# A helical minibinder against ribosomal protein L7/L12

The target was 50S ribosomal protein L7/L12 from Pseudomonas: MEHPSMSTDEQEAAAYEETEFVVVLLDAGVKKTDVIKAIRESTGLGLKEAKAIVDAAPAQILTVNSMGAAVAKQNAETIKKILEEAGAKVEIR

The starting design was a 91-residue minibinder: SEEDRRALRRIARIALENLEKVRGLVEQIKRRGIAPDLIEEYRRLKREVEEIIESDLSDSEKFRLLKRHVEELGELFIQLLKAIIADRMAR

Co-folded model of the target and the binder:
């Protein structure tokens, strides 16, 4: 998997990048305004970007990576929970 | 070494990406007028990342420090999310 000439530090940095969780909006449901707000609150995206994601569903919301696998997974699961509470169908890949 | 330089470039890019992700939530925290301690934590981490990148430290030492900051930014993101959720439930 890793190229033999990469240093230990470079391999570790690459592993941070490769350890990612993609939060995907499968369906915004009937309460699209609530889902837009939840996306903005959970990601920091602006209104225009959040609305575009909802209008384009199924669509990627964000990639959570680069923070260690356990922390990245916890972040992705928290975002998924927030969005599901707003009425969305969400998948983490 | 060249290997250390490549590793530093990768971890620095990751740290800067994490800062940008956190910045979006910090703007929401500011608008809500909550959790000033988390805003200060963001400012401190941002300043430290920038200082490490621009320092005279070796590439290897910069890598180790930036790696720690990458994880601290991920944890700050969770804290900001929790603060936003708590504020929503209280309103």
């Amino acid at each position: 998997m890793e190229h033999p000439s990469m240093s230990t530090d470079e391999q570790e940095a690459a592993a941070y990048e490769e350890t990612e969780f993609v939060v995907v909006l499968l369906d915004a449901g009937v309460k699209k305004t609530d889902v837009i707000k939840a996306i903005r609150e959970s990601t920091g995206l602006g209104l225009k970007e959040a609305k575009a994601i909802v209008d384009a569903a199924p669509a990627q919301i964000l990639t959570v990576n680069s923070m260690g696998a356990a922390v990245a997974k916890q972040n992705a699961e928290t975002i998924k929970k927030i969005l599901e509470e707003a009425g969305a169908k969400v998948e983490i890949r | 070494s060249e290997e250390d330089r490549r590793a530093l470039r990768r971890i620095a890019r990751i740290a800067l990406e994490n800062l940008e992700k956190v910045r979006g939530l910090v703007e929401q925290i500011k608008r809500r007028g909550i959790a000033p301690d988390l805003i200060e934590e963001y400012r401190r981490l941002k300043r430290e990342v920038e200082e490490i990148i621009e320092s005279d430290l070796s590439d290897s030492e910069k890598f180790r420090l930036l790696k720690r900051h990458v994880e601290e930014l991920g944890e700050l993101f969770i804290q900001l999310l929790k603060a936003i959720i708590a504020d929503r439930m209280a309103r």

The binder initially met the site with helices 1 and 3. Helix 1 ran from the target's acidic N-terminal region, past strand residues N65 and S66, to the helix bearing E41. Helix 3 laid nonpolar side chains against target N75, T78, I79 and I82. All structures here are computed models, and all binding outcomes are predictions drawn from them, not measurements. Each design was made from the incumbent, the best design up to that point.

## Helix 1 and the target's E41

The first design changed E to Q at position 3, I to L at 14 and Q to Y at 28. Binder E3 had touched target S7, I14 lay on target E17 and S66, and Q28 hydrogen-bonded to the target backbone at R40 and E41. The modelled interaction was about as strong as before, so the incumbent stayed. L14 also reached target Y16 and Y28 bonded to target E41, but binder R32 lost its salt bridge there. Gains and losses may have cancelled.

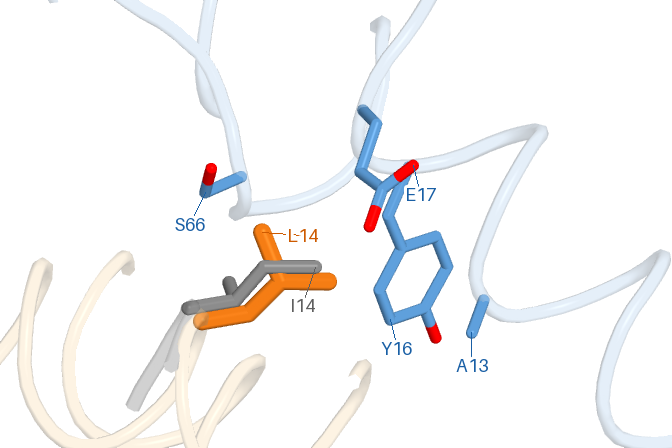
I to L at position 14 near target Y16, E17 and S66, with the old side chain gray, the new one orange and target residues blue. Only one of the repeated predictions is pictured each time, with dashes for its possible hydrogen bonds; the text counts only contacts that most of the models share.

Next came I to T at position 84, in helix 3, where the isoleucine had rested on target E41. This was a better predicted binder and became the incumbent. The threonine made only light contact with E41, while binder I78 and L81 gained packing on target V71 and I79. A smaller, polar residue probably suited the carboxylate and let the helix settle.

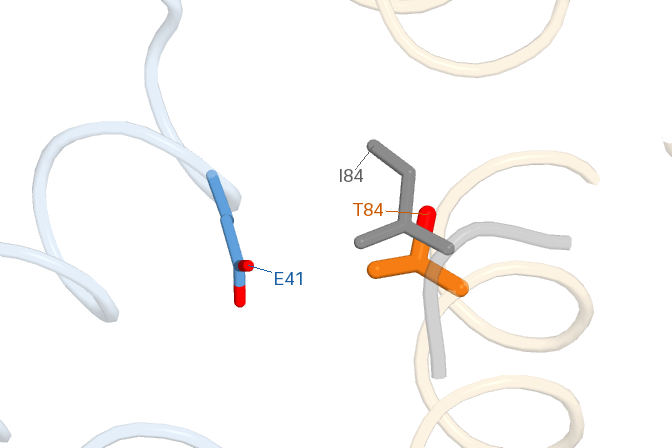
I to T at position 84, with target E41.

Three changes followed: I to V at position 14, G to R at 24 and E to K at 75. Binder I14 had lain on target E17 and S66, G24 had no lasting contact, and E75 grazed target V71. The modelled interaction became much stronger, and all three were carried forward. V14 touched target Y16, R24 lay over target G44, and K75 still only grazed V71. Binder E17 and K21 gained hydrogen bonds to target N65 and the T63 backbone. Added positive charge may have suited this acidic target, though no single change could be credited.

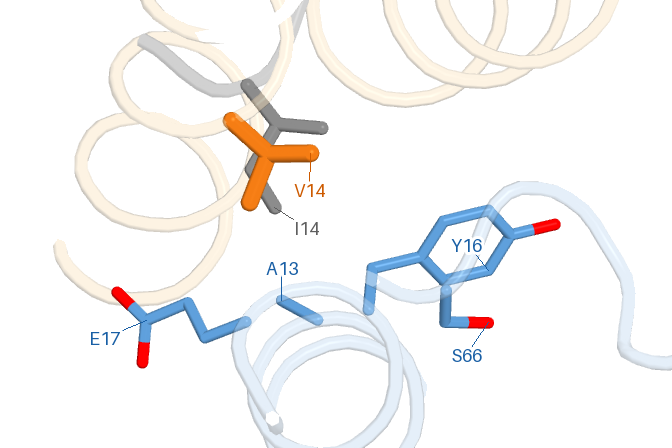
I to V at position 14, with target A13, Y16, E17 and S66.

## The target strand and the neighbouring helices

The next design changed L to R at position 16, which made no regular target contact, and K to R at 21, where the lysine bonded to the target's T63 backbone. It was a far better predicted binder and took over as incumbent. R16 stayed clear of the target. R21 packed against target L62 and V64 and bonded to the T63 backbone and to both backbone and side chain of N65. Arginine's broad, multi-donor head suits exposed strand carbonyls, making R21 the likelier contributor, although it was not tested alone.

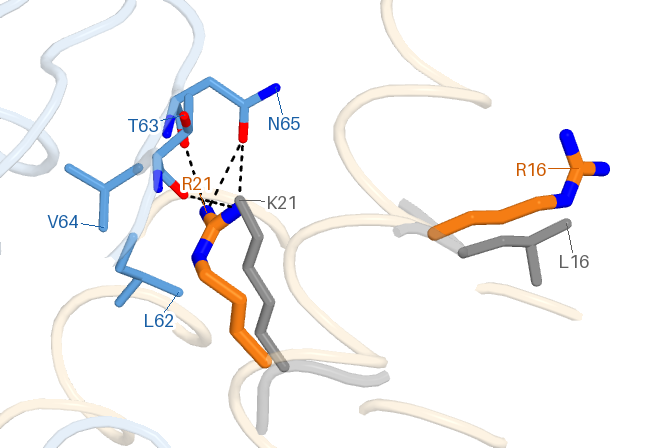
K to R at position 21 and L to R at 16, with target L62, T63, V64 and N65.

N to R at position 18 was paired with F to L at 63. The asparagine had hydrogen-bonded to target N65, and the phenylalanine had sat against target Y16 and M67. Predicted binding weakened greatly, and the pair was dropped. The complex could not be modelled reliably, leaving no new contacts to interpret. Losing either a short polar link or an aromatic surface could have been responsible.

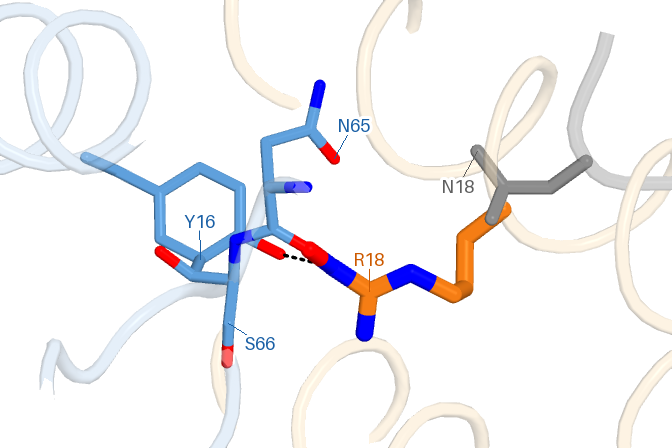
N to R at position 18, with target Y16, N65 and S66.

Position 81, whose leucine nestled among target S42, T78 and I82, went from L to E. This change alone gave a far poorer predicted binder. The glutamate kept S42 and T78 but not I82, and the binder shifted, losing contacts with target E18 and M67. The likely cost was placing a charge where a hydrophobic side chain had been sheltered from water.

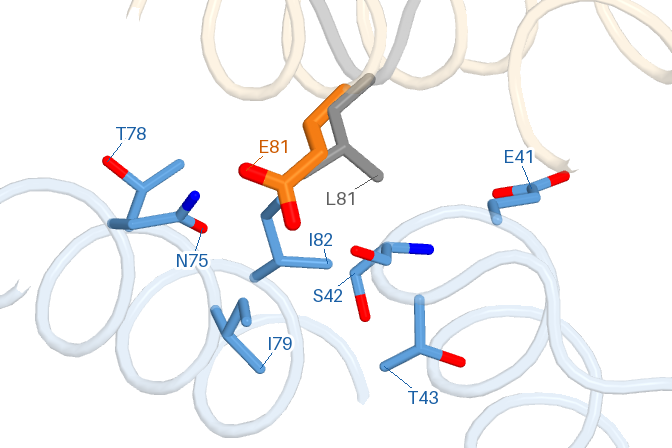
L to E at position 81, with target S42, T78, I79 and I82 among the residues drawn.

## Along the face of helix 1

R to Y at position 10 came with L to E at 25. Binder R10 had only brushed target E18 and M67, while L25 leaned on target T43. The modelled interaction got weaker. Y10 gained packing on target Y16 and M67 and a bond to N65, and E25 bonded to the T43 backbone, but binder R13 lost its salt bridge to target E18. The new bonds apparently did not repay that loss and the removal of the leucine.

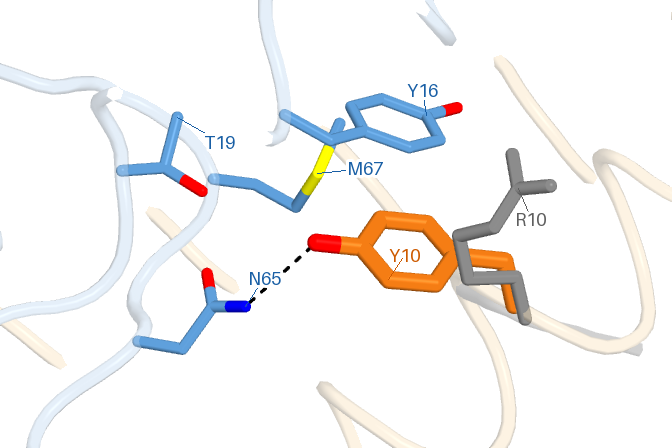
R to Y at position 10, with target Y16, T19, N65 and M67 and the old binder laid onto the new pose.

Another design changed V to I at position 14 and R to K at 21. The valine had contacted target E18, N65 and S66, and the arginine had gripped the strand from L62 to N65. The result was a poorer predicted binder. I14 traded S66 for M67, while K21 held only target L62 and the T63 backbone. Lysine probably could not span the strand as arginine had.

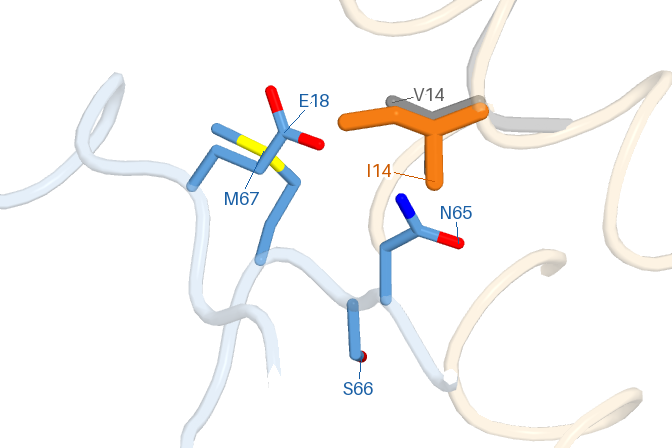
V to I at position 14, with target E18, N65, S66 and M67.

V to I at position 14 was then made alone, again replacing the valine on target E18, N65 and S66. Predicted binding was essentially unchanged, and valine stayed. Isoleucine kept those contacts and added target M67. Its extra carbon was tolerated, which pointed to the lysine at 21 as the cause of the previous loss.

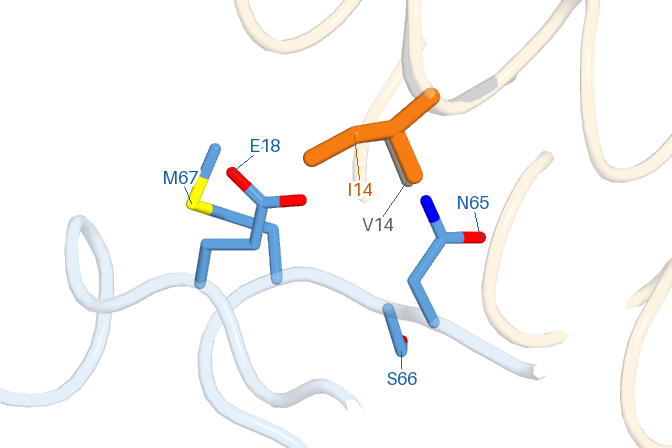
V to I at position 14 on its own, with target E18, N65, S66 and M67.

## Around the target's E18 and E41

R to F at position 13, R to K at 24 and R to E at 88 were made together. Binder R13 and R88 had formed salt bridges with target E18 and E41 respectively, and R24 had covered target G44. This design was a poorer predicted binder. F13 hardly reached target N65, K24 stayed on G44, and E88 paired with target K37 but sat close to the like-charged E41. One new ion pair seemingly could not replace the original bridges.

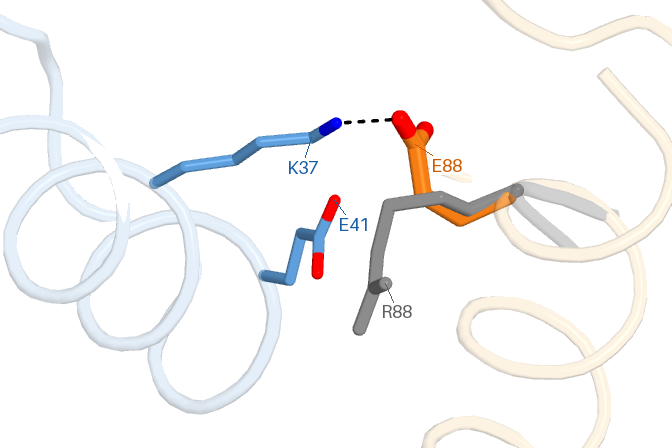
R to E at position 88, with target K37 and E41.

Position 10, at the fringe of target E18 and M67, went from R to P. The modelled interaction held roughly level, and the incumbent remained. Proline skimmed M67, and binder E3 and D4 gained contact with target Y16. Since even a helix-disrupting residue was tolerated, this arginine probably contributed little.

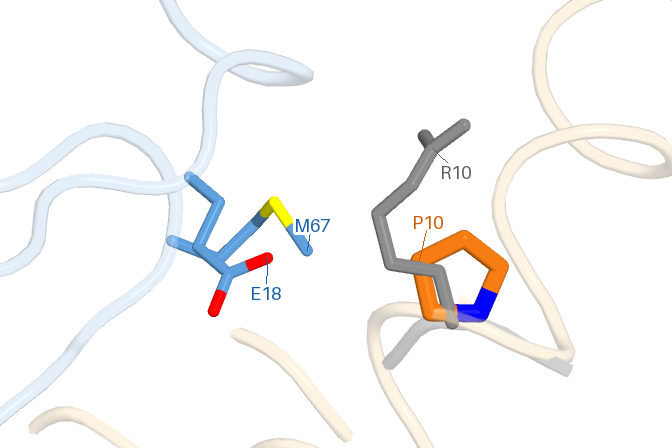
R to P at position 10, with target E18 and M67.

The next changes were R to E at position 13, R to A at 21 and R to W at 32. These arginines had engaged target E18, the L62–N65 strand and E41, in that order. The modelled interaction became far weaker. E13 had no persistent partner, A21 just reached target T43, and W32 only grazed E41. Salt bridges and strand bonds disappeared together, so their shares of the loss could not be separated.

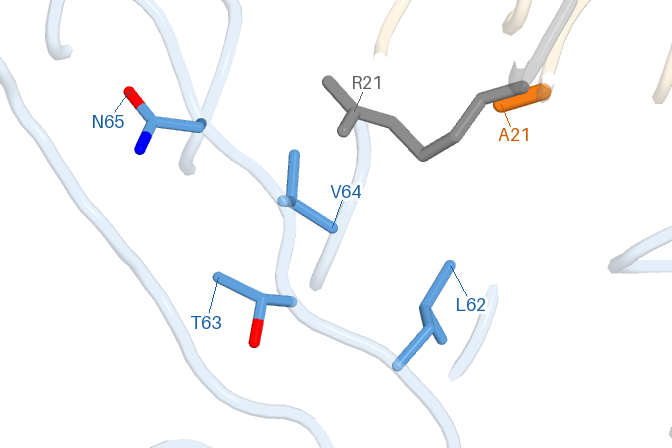
R to A at position 21, with target L62, T63, V64 and N65.

R to Y at position 13 and R to H at 24 replaced the binder's partners for target E18 and G44. A much poorer predicted binder resulted. Y13 made no stable contact, H24 remained on G44, and binder N18 lost a bond to target N65. Binder R10 took over the salt bridge to E18, evidently without making up the difference.

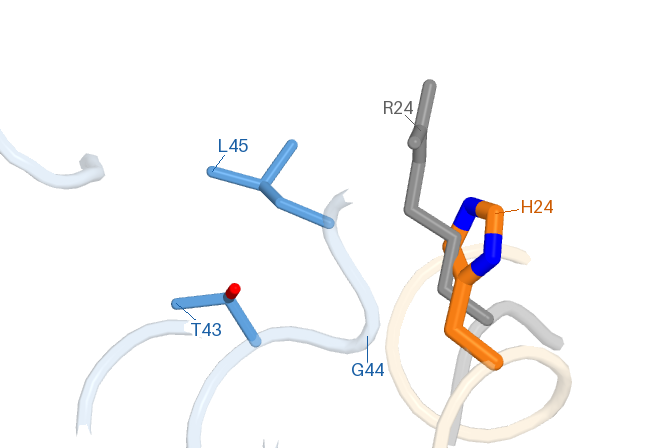
R to H at position 24, with target T43, G44 and L45.

## The G44 loop and helix 3

R to M at position 10 accompanied R to Y at 24. The former arginine had lightly touched target E18 and M67, and the latter had rested on G44. Predicted binding fell sharply. Y24 kept G44 and bonded to the target's R40 backbone, but the binder moved, placing M10 on target A13, A14 and E17 and breaking the R13 bridge to target E18. Given the tolerance for proline at 10, position 24 was the likelier cause.

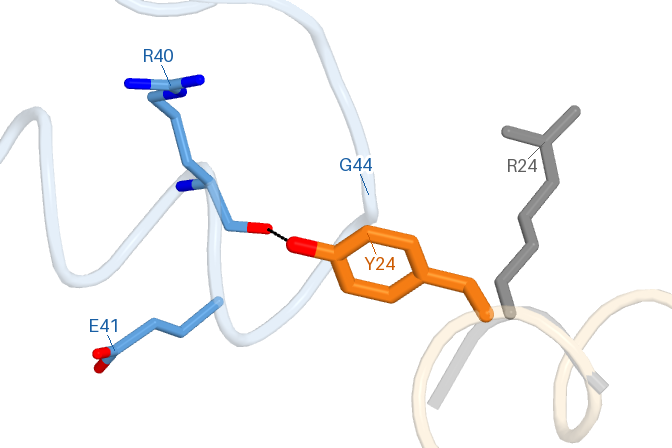
R to Y at position 24, with target R40, E41 and G44 and the old binder laid onto the new pose.

E to Q at position 17 was combined with G to L at 74. The glutamate had bonded to target N65 despite lying near target E18, and the glycine had just touched target V71 and N75. This was a far poorer predicted binder. Q17 lost steady contact, L74 merely brushed target M67 and V71, and the pose shifted. The leucine may have obstructed close helix packing, though the lost N65 bond could also have mattered.

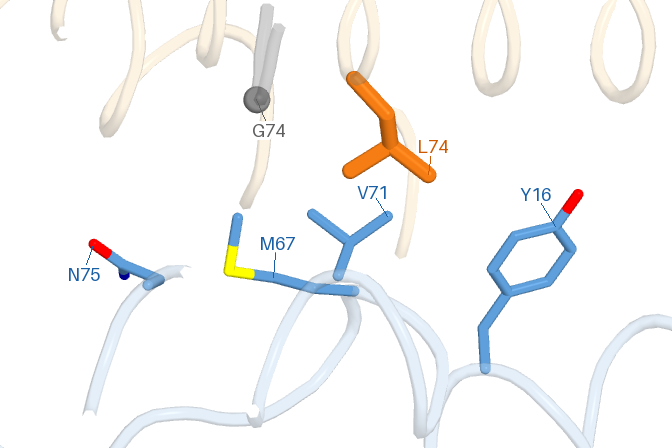
G to L at position 74, with target Y16, M67, V71 and N75.

A further design changed Q to E at position 28 and F to N at 77. The glutamine had bonded to the target's E41 backbone and touched G44, and the phenylalanine had covered target N75 and I79. The modelled interaction weakened greatly. The binder shifted, with E28 near the like-charged E41 and N77 bonding to N75 without packing on I79. Repulsion and lost hydrophobic contact were both plausible causes.

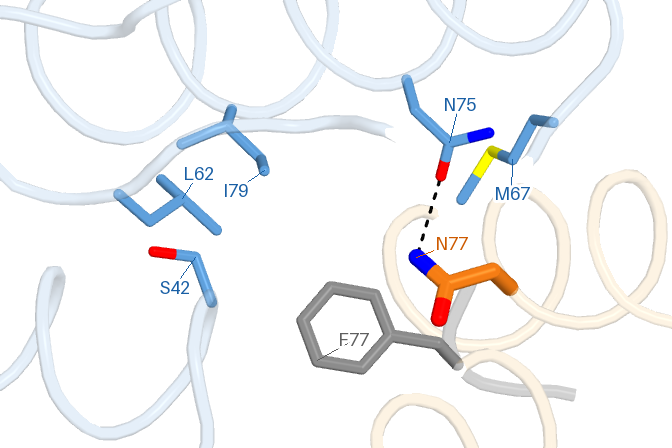
F to N at position 77, with target S42, L62, M67, N75 and I79.

Q to N at position 28 shortened that same partner of target E41 and G44. The design was neither a better nor a poorer predicted binder, so glutamine stayed. N28 bonded to the target's R40 backbone instead, suggesting that either neutral amide could serve.

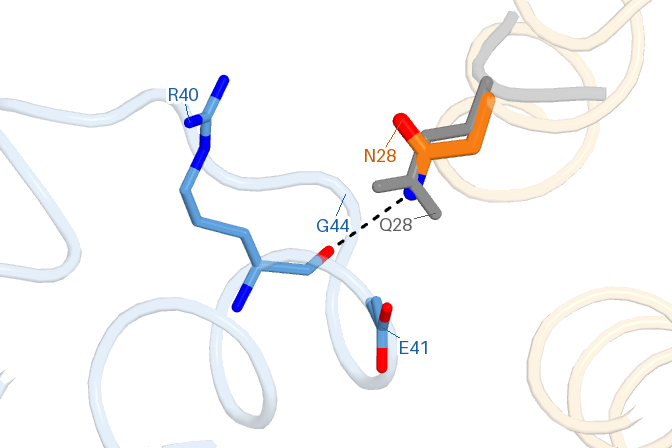
Q to N at position 28, with target R40, E41 and G44.

## The whole interface

The best design overall was the incumbent established by the changes at positions 16 and 21: SEEDRRALRRIARVARENLERVRRLVEQIKRRGIAPDLIEEYRRLKREVEEIIESDLSDSEKFRLLKRHVEELGKLFIQLLKATIADRMAR

It carried V14, R16, R21, R24, K75 and T84, and was a far better predicted binder than the start, with a confidently modelled interface.

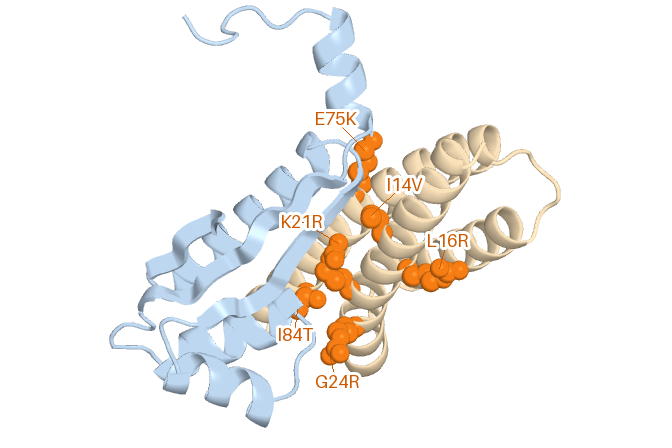
The final complex, with the target pale blue, the binder pale orange and side chains that differ from the start as orange spheres.

The predictions favored a polar grip on the target's L62–N65 strand, centred on arginine at binder position 21 and supported by E17 and N18. Beside it, they favored hydrophobic packing: L81 against target S42, T78 and I82, F77 on target I79, and F63 on target Y16 and M67. Arginines at 13, 32 and 88 paired with target E18 and E41, and another at 24 covered G44. Position 14 accepted valine or isoleucine, 28 a neutral amide, and 84 did better with threonine than isoleucine. Position 10 was permissive.

The clearest thing to avoid was an acidic residue at 81. On evidence from combined changes, the predictions also disfavored lysine or alanine at 21, replacing the arginines at 13 and 24, bulk at 74, a polar residue at 77, and acids facing target E41.